Designing a minibinder against a bifunctional nuclease family protein

The target is a bifunctional nuclease family protein from the Terrabacteria group, possibly just one domain of it.

Target sequence: MPAGLNPMVVESVRVHMLSSQHVVILKEVEQDRYLPIWIGSNEAEAIARRLQGVTPERPMTHDLFATALAELGVALKQVIVSGLAEATFMARLVVEADGRTLELDARPSDAIALALRADAPIFATDGVLDEAGVRASDAEDPEPDDARLSVFRDFINSLETPDEGGEAGGAGGAGGRGGPELP

The site has two main parts. One is a surface of strands carrying target Arg14, His16, Val23, Ile25, Tyr34, Pro36 and Trp38. The other is a helical stretch carrying target Val151, Phe152, Phe155 and Ile156. The binder has 68 residues and three helices.

Starting binder: HRKMSKRDRRELEEDHEEFLERIEARGGRMSEEEEIILEDAEYLLNEGDDLEDYIFFLAYVRQVRRRR

This is the structural model for those sequences.
């Protein structure tokens, strides 16, 4: 297992109302650092139902999978959320079967849903938290440590803005040409 | 529950102003994602100060940033 595993809990699962996208927020147990993970609606529902203790009349896919592991004598020991591959988070299921430890690749949403059902701990690597984590606290940092923490400012700075004085005199077609002023 | 820090709120205020200036500089046009970001930011500044709502806002902004 990679060094620097940080225990996490599921803080919440929400629909971002304006975009209709689902997100699970993991919170670091020992720090005010959060890891938002965008997930599919089915997986969000599976996580939310387990958090709320809702038992469906028939097992859903994650319930069935957890039962199958238990019946086959496979213990889910932990799940690890790690790095971004092409803007996609990765996860691994660490399982034990017949005295052997195996690691299975999984979507973080599925891994979290299974971890909650098996009461298995959830970890995130230092790397994923450094790259995608969000720190938030009640108190202003008395000395900024020079870390660039403003996600919104970074977004604003990345916008395609002509930011040039005056536009070239072309009557632009649709598409909002705001070309730079030529020197 | 927990509230945004005063520092984070001041940053959001400053960034909101900068965002509006950038939008105005290009004629006021916004993509659907930018409209959502603006509405979320204004909600946080005008009606809400919940830390969780701020975290969700940042999550969405980062997602939009990465897709571009």
């Amino acid at each position: 297992m990679p060094a620097g595993l940080n225990p996490m809990v599921v803080e919440s699962v929400r629909v971002h109302m304006l975009s209709s996208q689902h997100v699970v927020i993991l919170k670091e147990v020992e720090q005010d650092r959060y890891l938002p993970i965008w997930i599919g609606s089915n997986e969000a529902e599976a996580i939310a139902r387990r958090l709320q203790g809702v038992t469906p009349e028939r097992p859903m896919t994650h319930d069935l999978f957890a039962t199958a592991l238990a019946e086959l004598g496979v213990a889910l020991k932990q799940v690890i959320v790690s790095g971004l591959a092409e803007a996609t988070f990765m996860a691994r299921l660490v399982v034990e079967a017949d005295g052997r430890t195996l690691e299975l690749d999984a979507r973080p949403s599925d891994a979290i849903a299974l971890a909650l059902r098996a009461d298995a701990p959830i970890f995130a690597t230092d790397g994923v938290l450094d790259e995608a984590g969000v720190r938030a606290s009640d108190a202003e940092d008395p000395e900024p440590d020079d870390a660039r923490l403003s996600v919104f400012r970074d977004f604003i700075n990345s916008l395609e803005t002509p930011d040039e004085g005056g536009e070239a005199g072309g009557a632009g077609g649709a598409g909002g040409r705001g070309g730079p002023e030529l020197p | 529950h927990r509230k945004m820090s005063k520092r984070d709120r001041r940053e959001l205020e400053e960034d909101h102003e900068e965002f509006l200036e950038r939008i105005e500089a290009r004629g006021g046009r916004m993509s659907e994602e930018e409209e959502i970001i603006l509405e979320d930011a204004e909600y946080l500044l005008n009606e809400g100060d919940d830390l969780e709502d701020y975290i969700f806002f940042l999550a969405y902004v980062r997602q939009v940033r990465r897709r571009r």

All structures and binding outcomes described here come from computation, and none has been measured. Each step alters the parent, meaning the best design so far.

1. F19V changes a residue in binder helix 1 that rests against target Phe152, Phe155, Ile156 and Leu159. The change is predicted to weaken binding greatly. Valine no longer reaches target Phe155, and binder Asp15 and Val64 also lose contacts. A short, beta-branched side chain probably fits this helical position poorly.

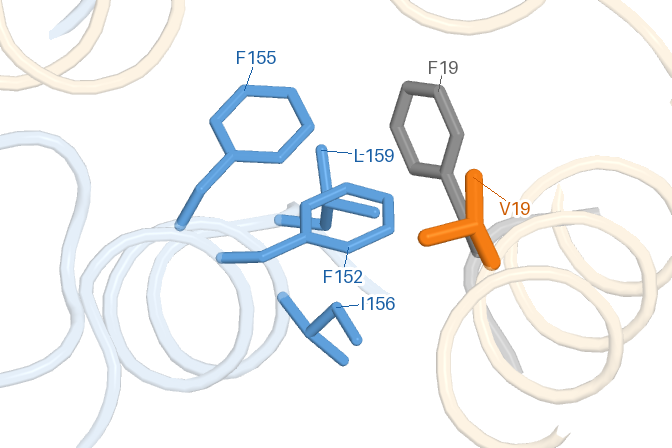
F19V is shown with the old side chain gray, the new one orange, and target Phe152, Phe155, Ile156 and Leu159 blue. Dashes in these pictures mark polar contacts in a single prediction; a bond that most other predictions lack is treated as absent in the text.

2. D53E lengthens an acidic side chain in binder helix 3 that pairs with target Arg14. Predicted binding stays about the same, and the parent is kept. Glutamate forms the same salt bridge, which suggests that either length serves.

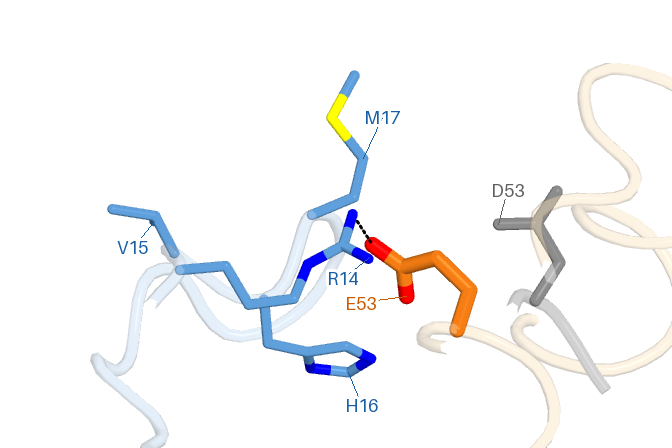
D53E is shown with target Arg14, Val15, His16 and Met17.

3. R7Y, F19N, I37L and R62L come together. Binder Arg7 grazes a target loop, Phe19 and Ile37 both meet target Phe152 and Phe155, and binder Arg62 hydrogen-bonds to the backbone of target Ala132 and Gly133. The set is computed to be highly unfavorable. The variant cannot be placed reliably, so its contacts are unknown. Polar asparagine facing a hydrophobic patch is one plausible cause.

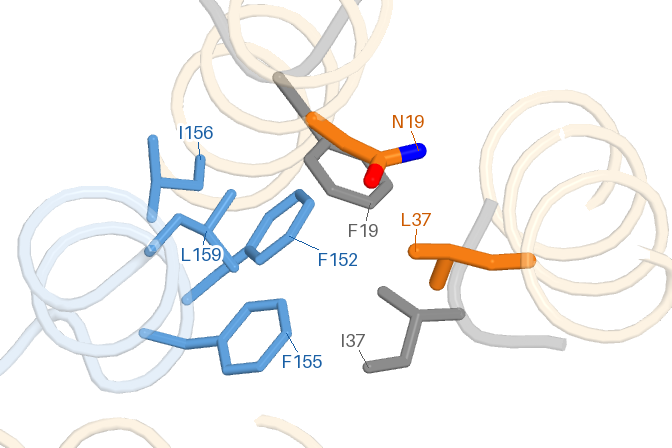
F19N and I37L are overlaid on the parent's pose beside target Phe152, Phe155, Ile156 and Leu159.

4. H16F, L58Y, A59N and R65V are combined. The binder's histidine brushes target Phe152, its leucine meets target Val151, its alanine lies against target Pro36 and Trp38, and its arginine pairs with target Asp154. This variant underperforms badly in silico, and no dependable binding arrangement emerges. Larger residues at binder positions 58 and 59 may crowd the interface, though neither change is isolated.

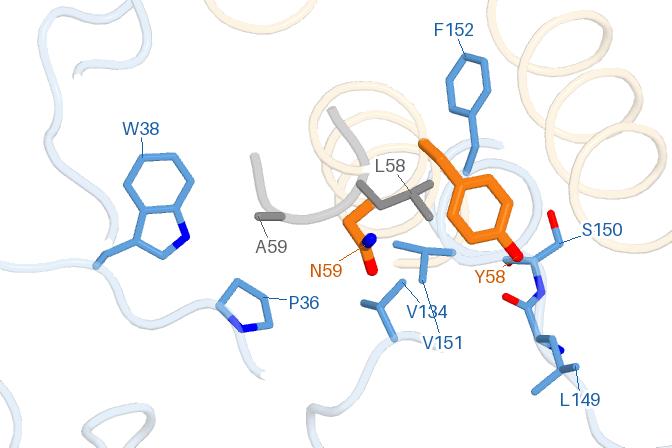
A59N and L58Y are overlaid on the parent's pose near target Pro36, Trp38, Val134 and Val151.

5. M4I, R22K, A25R and E52L come next. Binder Met4 skims target Ser137, and binder Ala25 has no steady partner. Binder Arg22 and Glu52 hydrogen-bond to the target's Ile156 backbone and Ser12, respectively. The set is expected to help and becomes the parent. Binder Lys22 adds a hydrogen bond to the target Leu159 backbone and a salt bridge with target Glu164. Binder Leu52 settles against target Glu11, Arg14, Ile25 and Tyr34, while binder Ile4 and Arg25 make little or no contact. Both the charge pairing and the hydrophobic packing may contribute, but their effects cannot be separated.

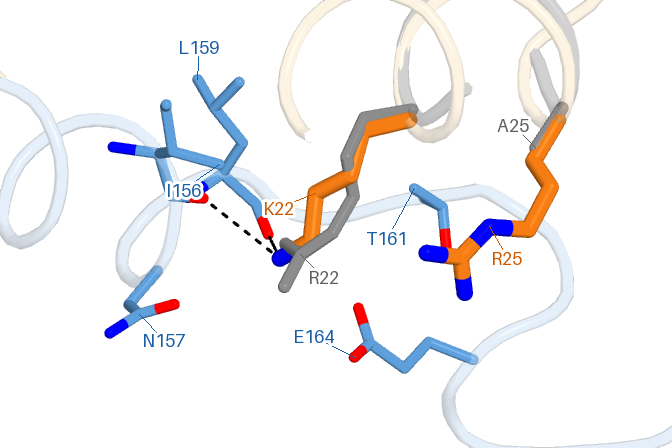
R22K and A25R are shown with target Ile156, Leu159, Thr161 and Glu164.

6. F57V removes a ring in binder helix 3 that leans on target Phe152. The change is computed to be unfavorable. Valine has no steady target contact, and binder Arg7 ends up near the like charge of target Arg148. Either difference might matter.

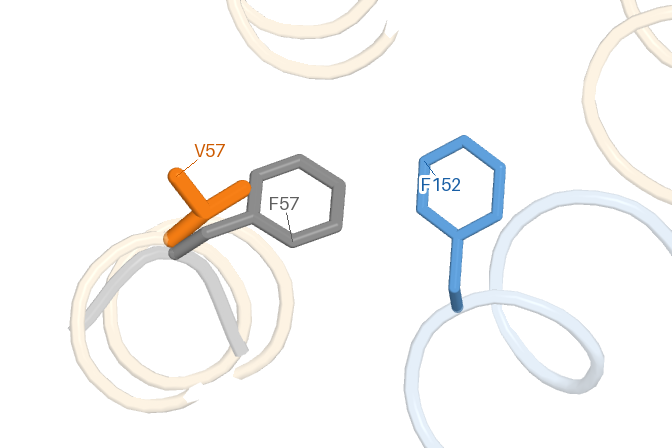
F57V is shown beside target Phe152.

7. F57H swaps the same ring, which touches target Phe152, for a more polar one. This is expected to hurt. Histidine keeps the contact, so touching target Phe152 is evidently not enough. Binder Arg7 again approaches target Arg148, hinting at an indirect effect.

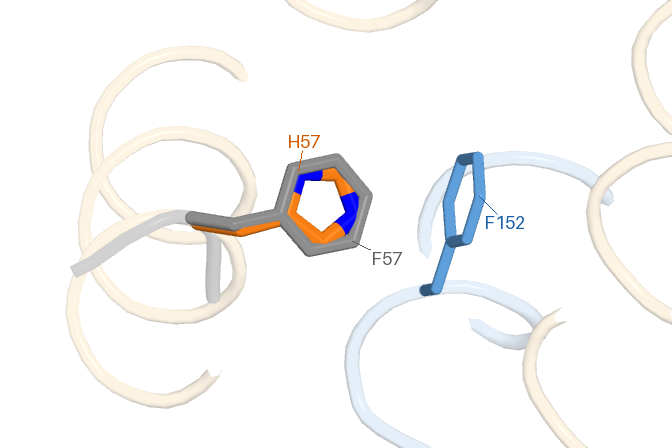
F57H is shown beside target Phe152.

8. R62Q removes a charge from binder helix 3, where arginine touches target Ala132 and Val151. The variant outperforms the parent in silico and replaces it. Glutamine keeps a hydrogen bond to the target Ala132 backbone but leaves target Val151. The contacts do not explain the gain, although a neutral side chain may cost less to bury partly.

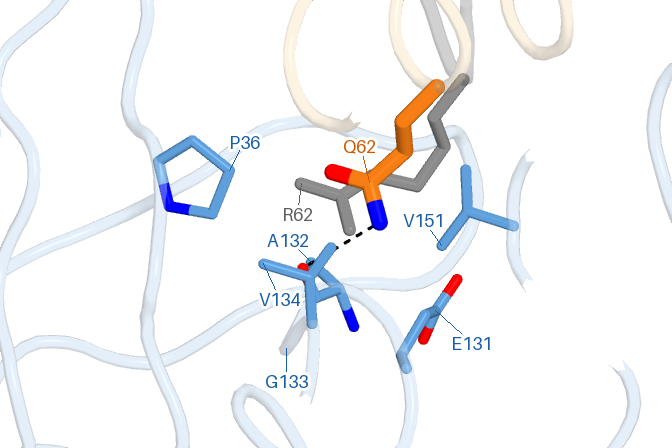
R62Q is shown with target Ala132, Gly133, Val134 and Val151.

9. F19Y adds a hydroxyl to the binder ring lying among target Phe152, Phe155, Ile156 and Leu159. The computed effect is neutral, so phenylalanine stays. Tyrosine keeps all these partners, and there appears to be room for its hydroxyl.

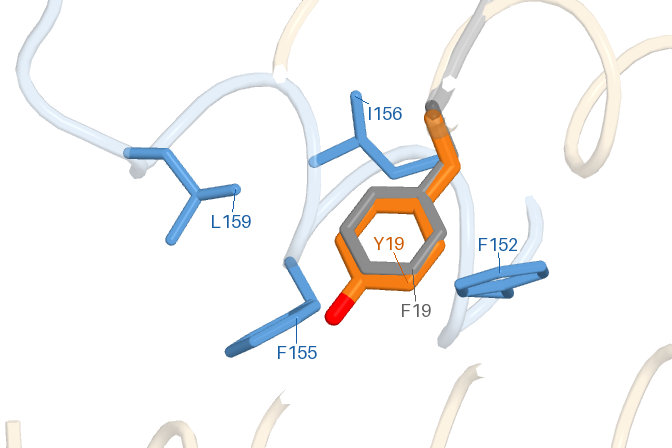
F19Y is shown among target Phe152, Phe155, Ile156 and Leu159.

10. E35R, V61A, Q62R and R65L are made together. Binder Glu35 has no steady partner, while Val61 meets target Val151, Phe152 and Phe155. Binder Gln62 bonds to the target Ala132 backbone, and binder Arg65 pairs with target Asp154. The set is predicted to weaken binding sharply. Binder Ala61 hardly reaches the target, Arg62 lacks the backbone bond, and Leu65 cannot form the salt bridge. Lost hydrophobic packing at position 61 is a plausible contributor.

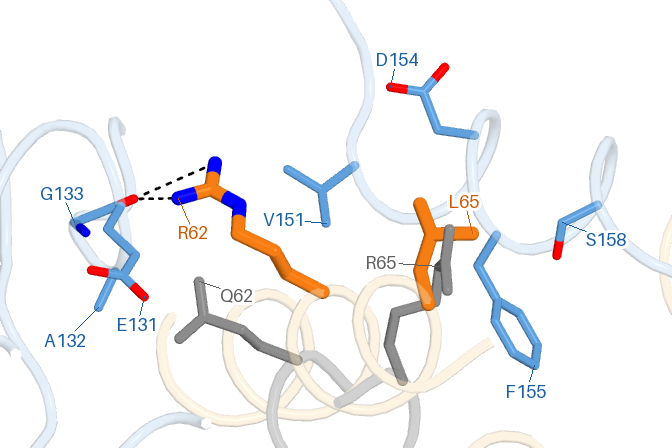
Q62R and R65L are shown with target Ala132, Val151, Asp154 and Phe155.

11. A41G removes a methyl group in binder helix 2 that only grazes target Phe152. The variant underperforms in silico. Glycine makes no steady contact, and its flexibility may destabilize the helix.

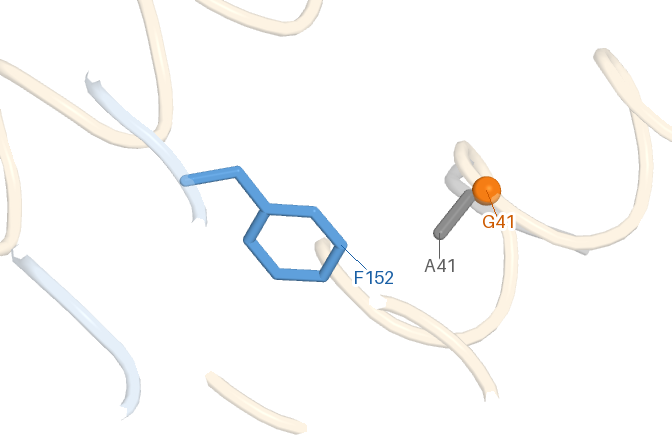
A41G is shown near target Phe152.

12. A59S adds a hydroxyl where binder helix 3 lies against target Pro36 and Trp38. The change is expected to hurt greatly. Serine keeps both contacts and even hydrogen-bonds to target Trp38, but binder Gln63 loses its bond to target Gln21. The new bond probably fails to repay the cost of burying a polar group in a tight space.

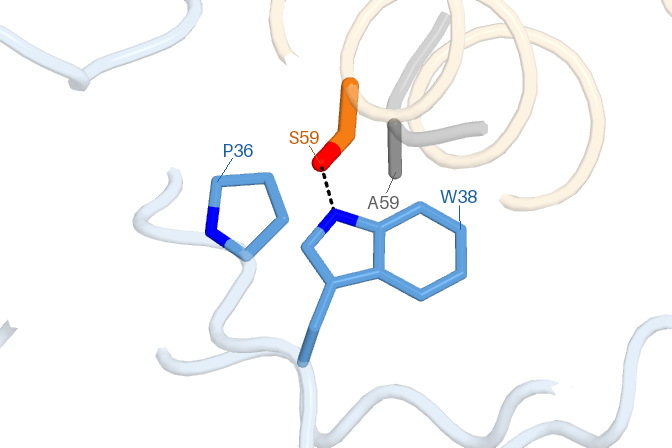
A59S is shown against target Pro36 and Trp38.

13. E11D shortens a side chain in binder helix 1 that lightly touches target Ser150 and Arg153. Predicted binding hardly moves, and the parent stays. Aspartate has no steady partner, suggesting that those fringe contacts matter little.

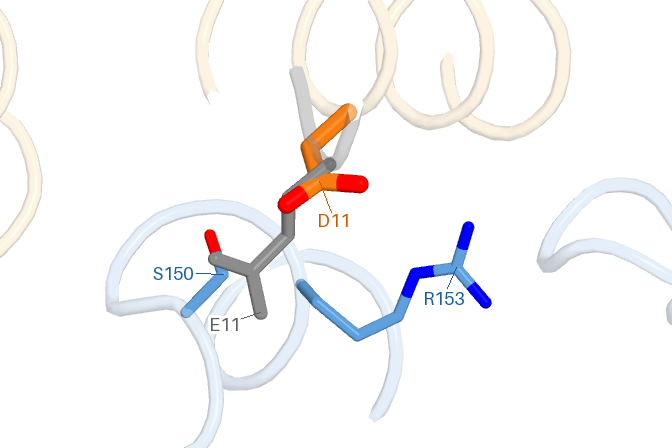
E11D is shown with target Ser150 and Arg153.

14. F56I replaces a ring in binder helix 3 that covers target Arg14, Val15, His16 and Val23. The change is predicted to strengthen binding and is carried forward. Isoleucine trades target Val15 for Ile25. Elsewhere, binder Arg2 regains a hydrogen bond to target Tyr34, while binder Gln62 leaves target Ala132. A compact aliphatic side chain may fit the strands better than a ring.

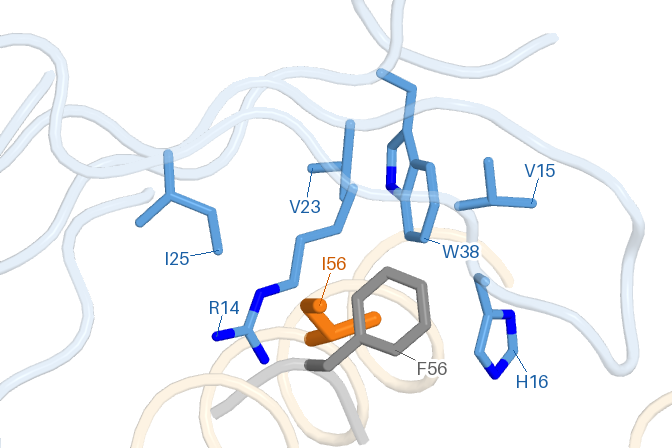
F56I is shown with target Arg14, His16, Val23 and Ile25.

15. K22R, E35R, Q62R and R65L are combined. Binder Lys22 bonds to target Glu164 and nearby backbone, and binder Glu35 has no steady partner. Binder Gln62 touches target Val151, and binder Arg65 touches target Asp154 and Phe155. The variant roughly matches the parent in silico and is not adopted. Binder Arg22 loses the salt bridge but bonds to target Asn157, while binder Arg62 reaches the target Ala132 backbone, so gains and losses may cancel. The overlap with step 10 casts suspicion on V61A there, although the parents differ and K22R is added here.

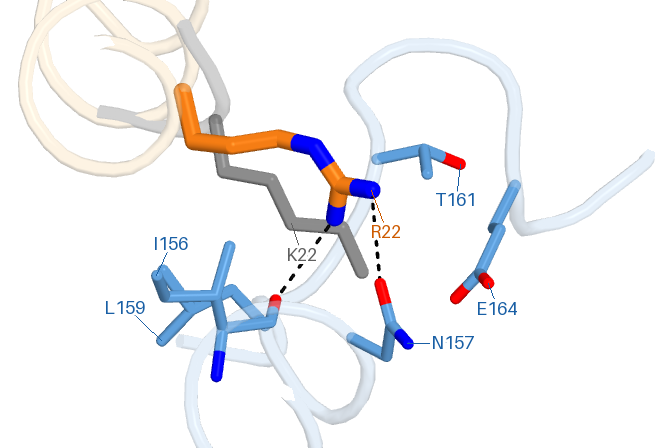
K22R is shown with target Ile156, Asn157, Leu159 and Glu164.

16. F19L puts an aliphatic residue in place of the binder ring touching target Phe152, Phe155, Ile156 and Leu159. It is expected neither to help nor to hurt, and the parent is kept. Leucine retains only target Phe152 and Ile156. Losing target Phe155 is therefore unlikely to explain step 1 alone, and leucine's greater length or helix preference may distinguish it from valine.

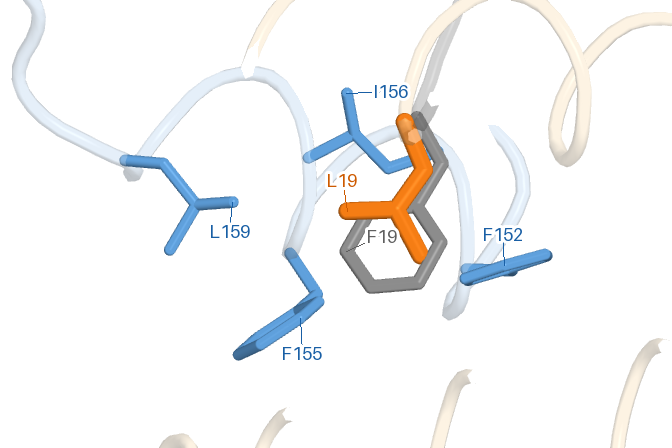
F19L is shown among target Phe152, Phe155, Ile156 and Leu159.

17. F57S puts a small polar residue where the binder ring meets target Phe152. Computed binding is essentially unchanged, and the change is not kept. Serine loses the contact, as valine does in step 6. The parent has changed since then, but the contacts do not explain the differing outcomes.

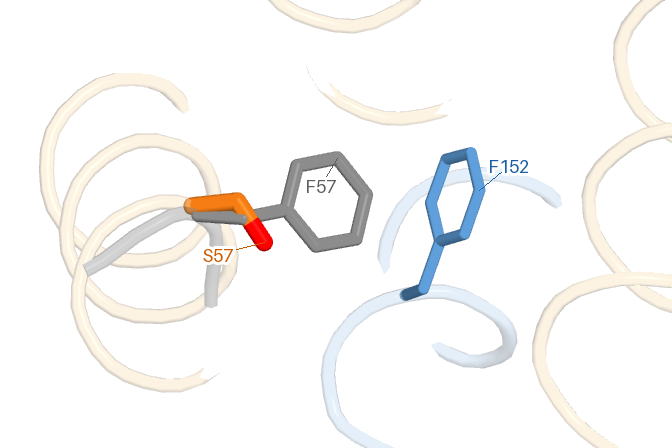
F57S is shown beside target Phe152.

18. K6R, D40Y, Y60Q and R67Y come together. Binder Lys6 has no steady partner, and Asp40 hydrogen-bonds to target His16. Binder Tyr60 rests on target His16, Ser19 and Trp38, and binder Arg67 skims target Gln21. The set is computed to be unfavorable. Binder Arg6 gains a salt bridge with target Asp141, and both new tyrosines find packing partners. However, hydrogen bonds to target His16 and Gln21 disappear, and binder Gln60 misses target Ser19. These losses may outweigh the gains, though no single change can be blamed.

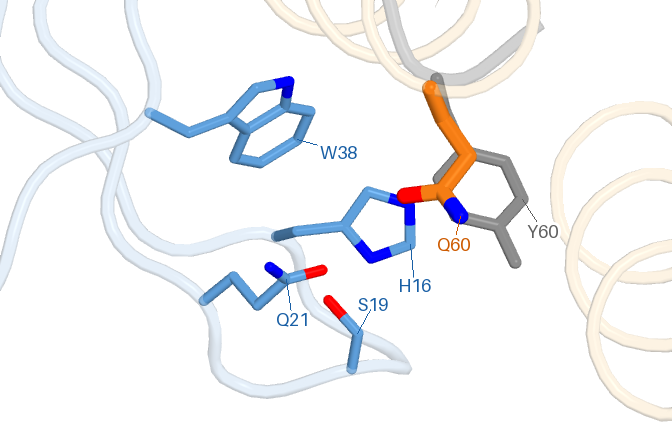
Y60Q is shown with target His16, Ser19, Gln21 and Trp38.

The best design is the one from step 14, carrying M4I, R22K, A25R, E52L, F56I and R62Q. It far outperforms the starting binder in silico, and its interface is predicted with confidence.

Final binder: HRKISKRDRRELEEDHEEFLEKIERRGGRMSEEEEIILEDAEYLLNEGDDLLDYIIFLAYVQQVRRRR

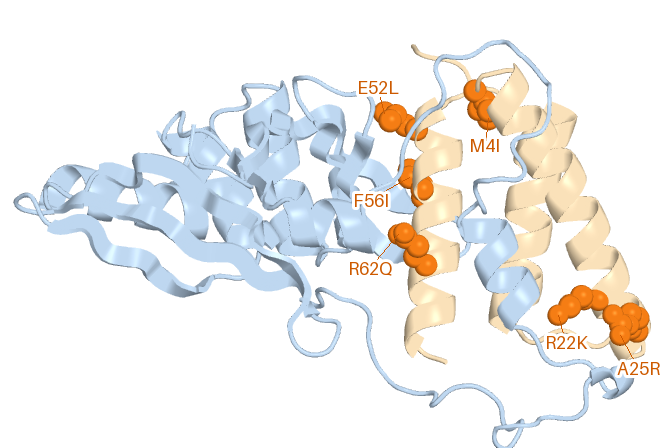
The final complex shows the target in pale blue and the binder in pale orange, with side chains that differ from the start as orange spheres.

The predictions favor hydrophobic coverage of both parts of the site. Against the target helix around Phe152 and Phe155, they favor phenylalanine, tyrosine or leucine at binder position 19, and probably valine at 61. Against the strands, they favor isoleucine at binder position 56 and a small nonpolar alanine at 59. Binder Leu52 and Tyr60 also seem suitable, though the evidence comes from grouped changes.

Around this core, the predictions favor glutamine at binder position 62 and accept either acidic residue at 53, opposite target Arg14. Binder Lys22 and Asp40 supply polar contacts whose separate value is untested. Phenylalanine is the cautious choice at binder position 57, where valine and histidine are unfavorable but serine is tolerated in a later parent. The predictions also argue against valine at binder position 19, glycine at 41 and serine at 59, even though that serine adds a hydrogen bond.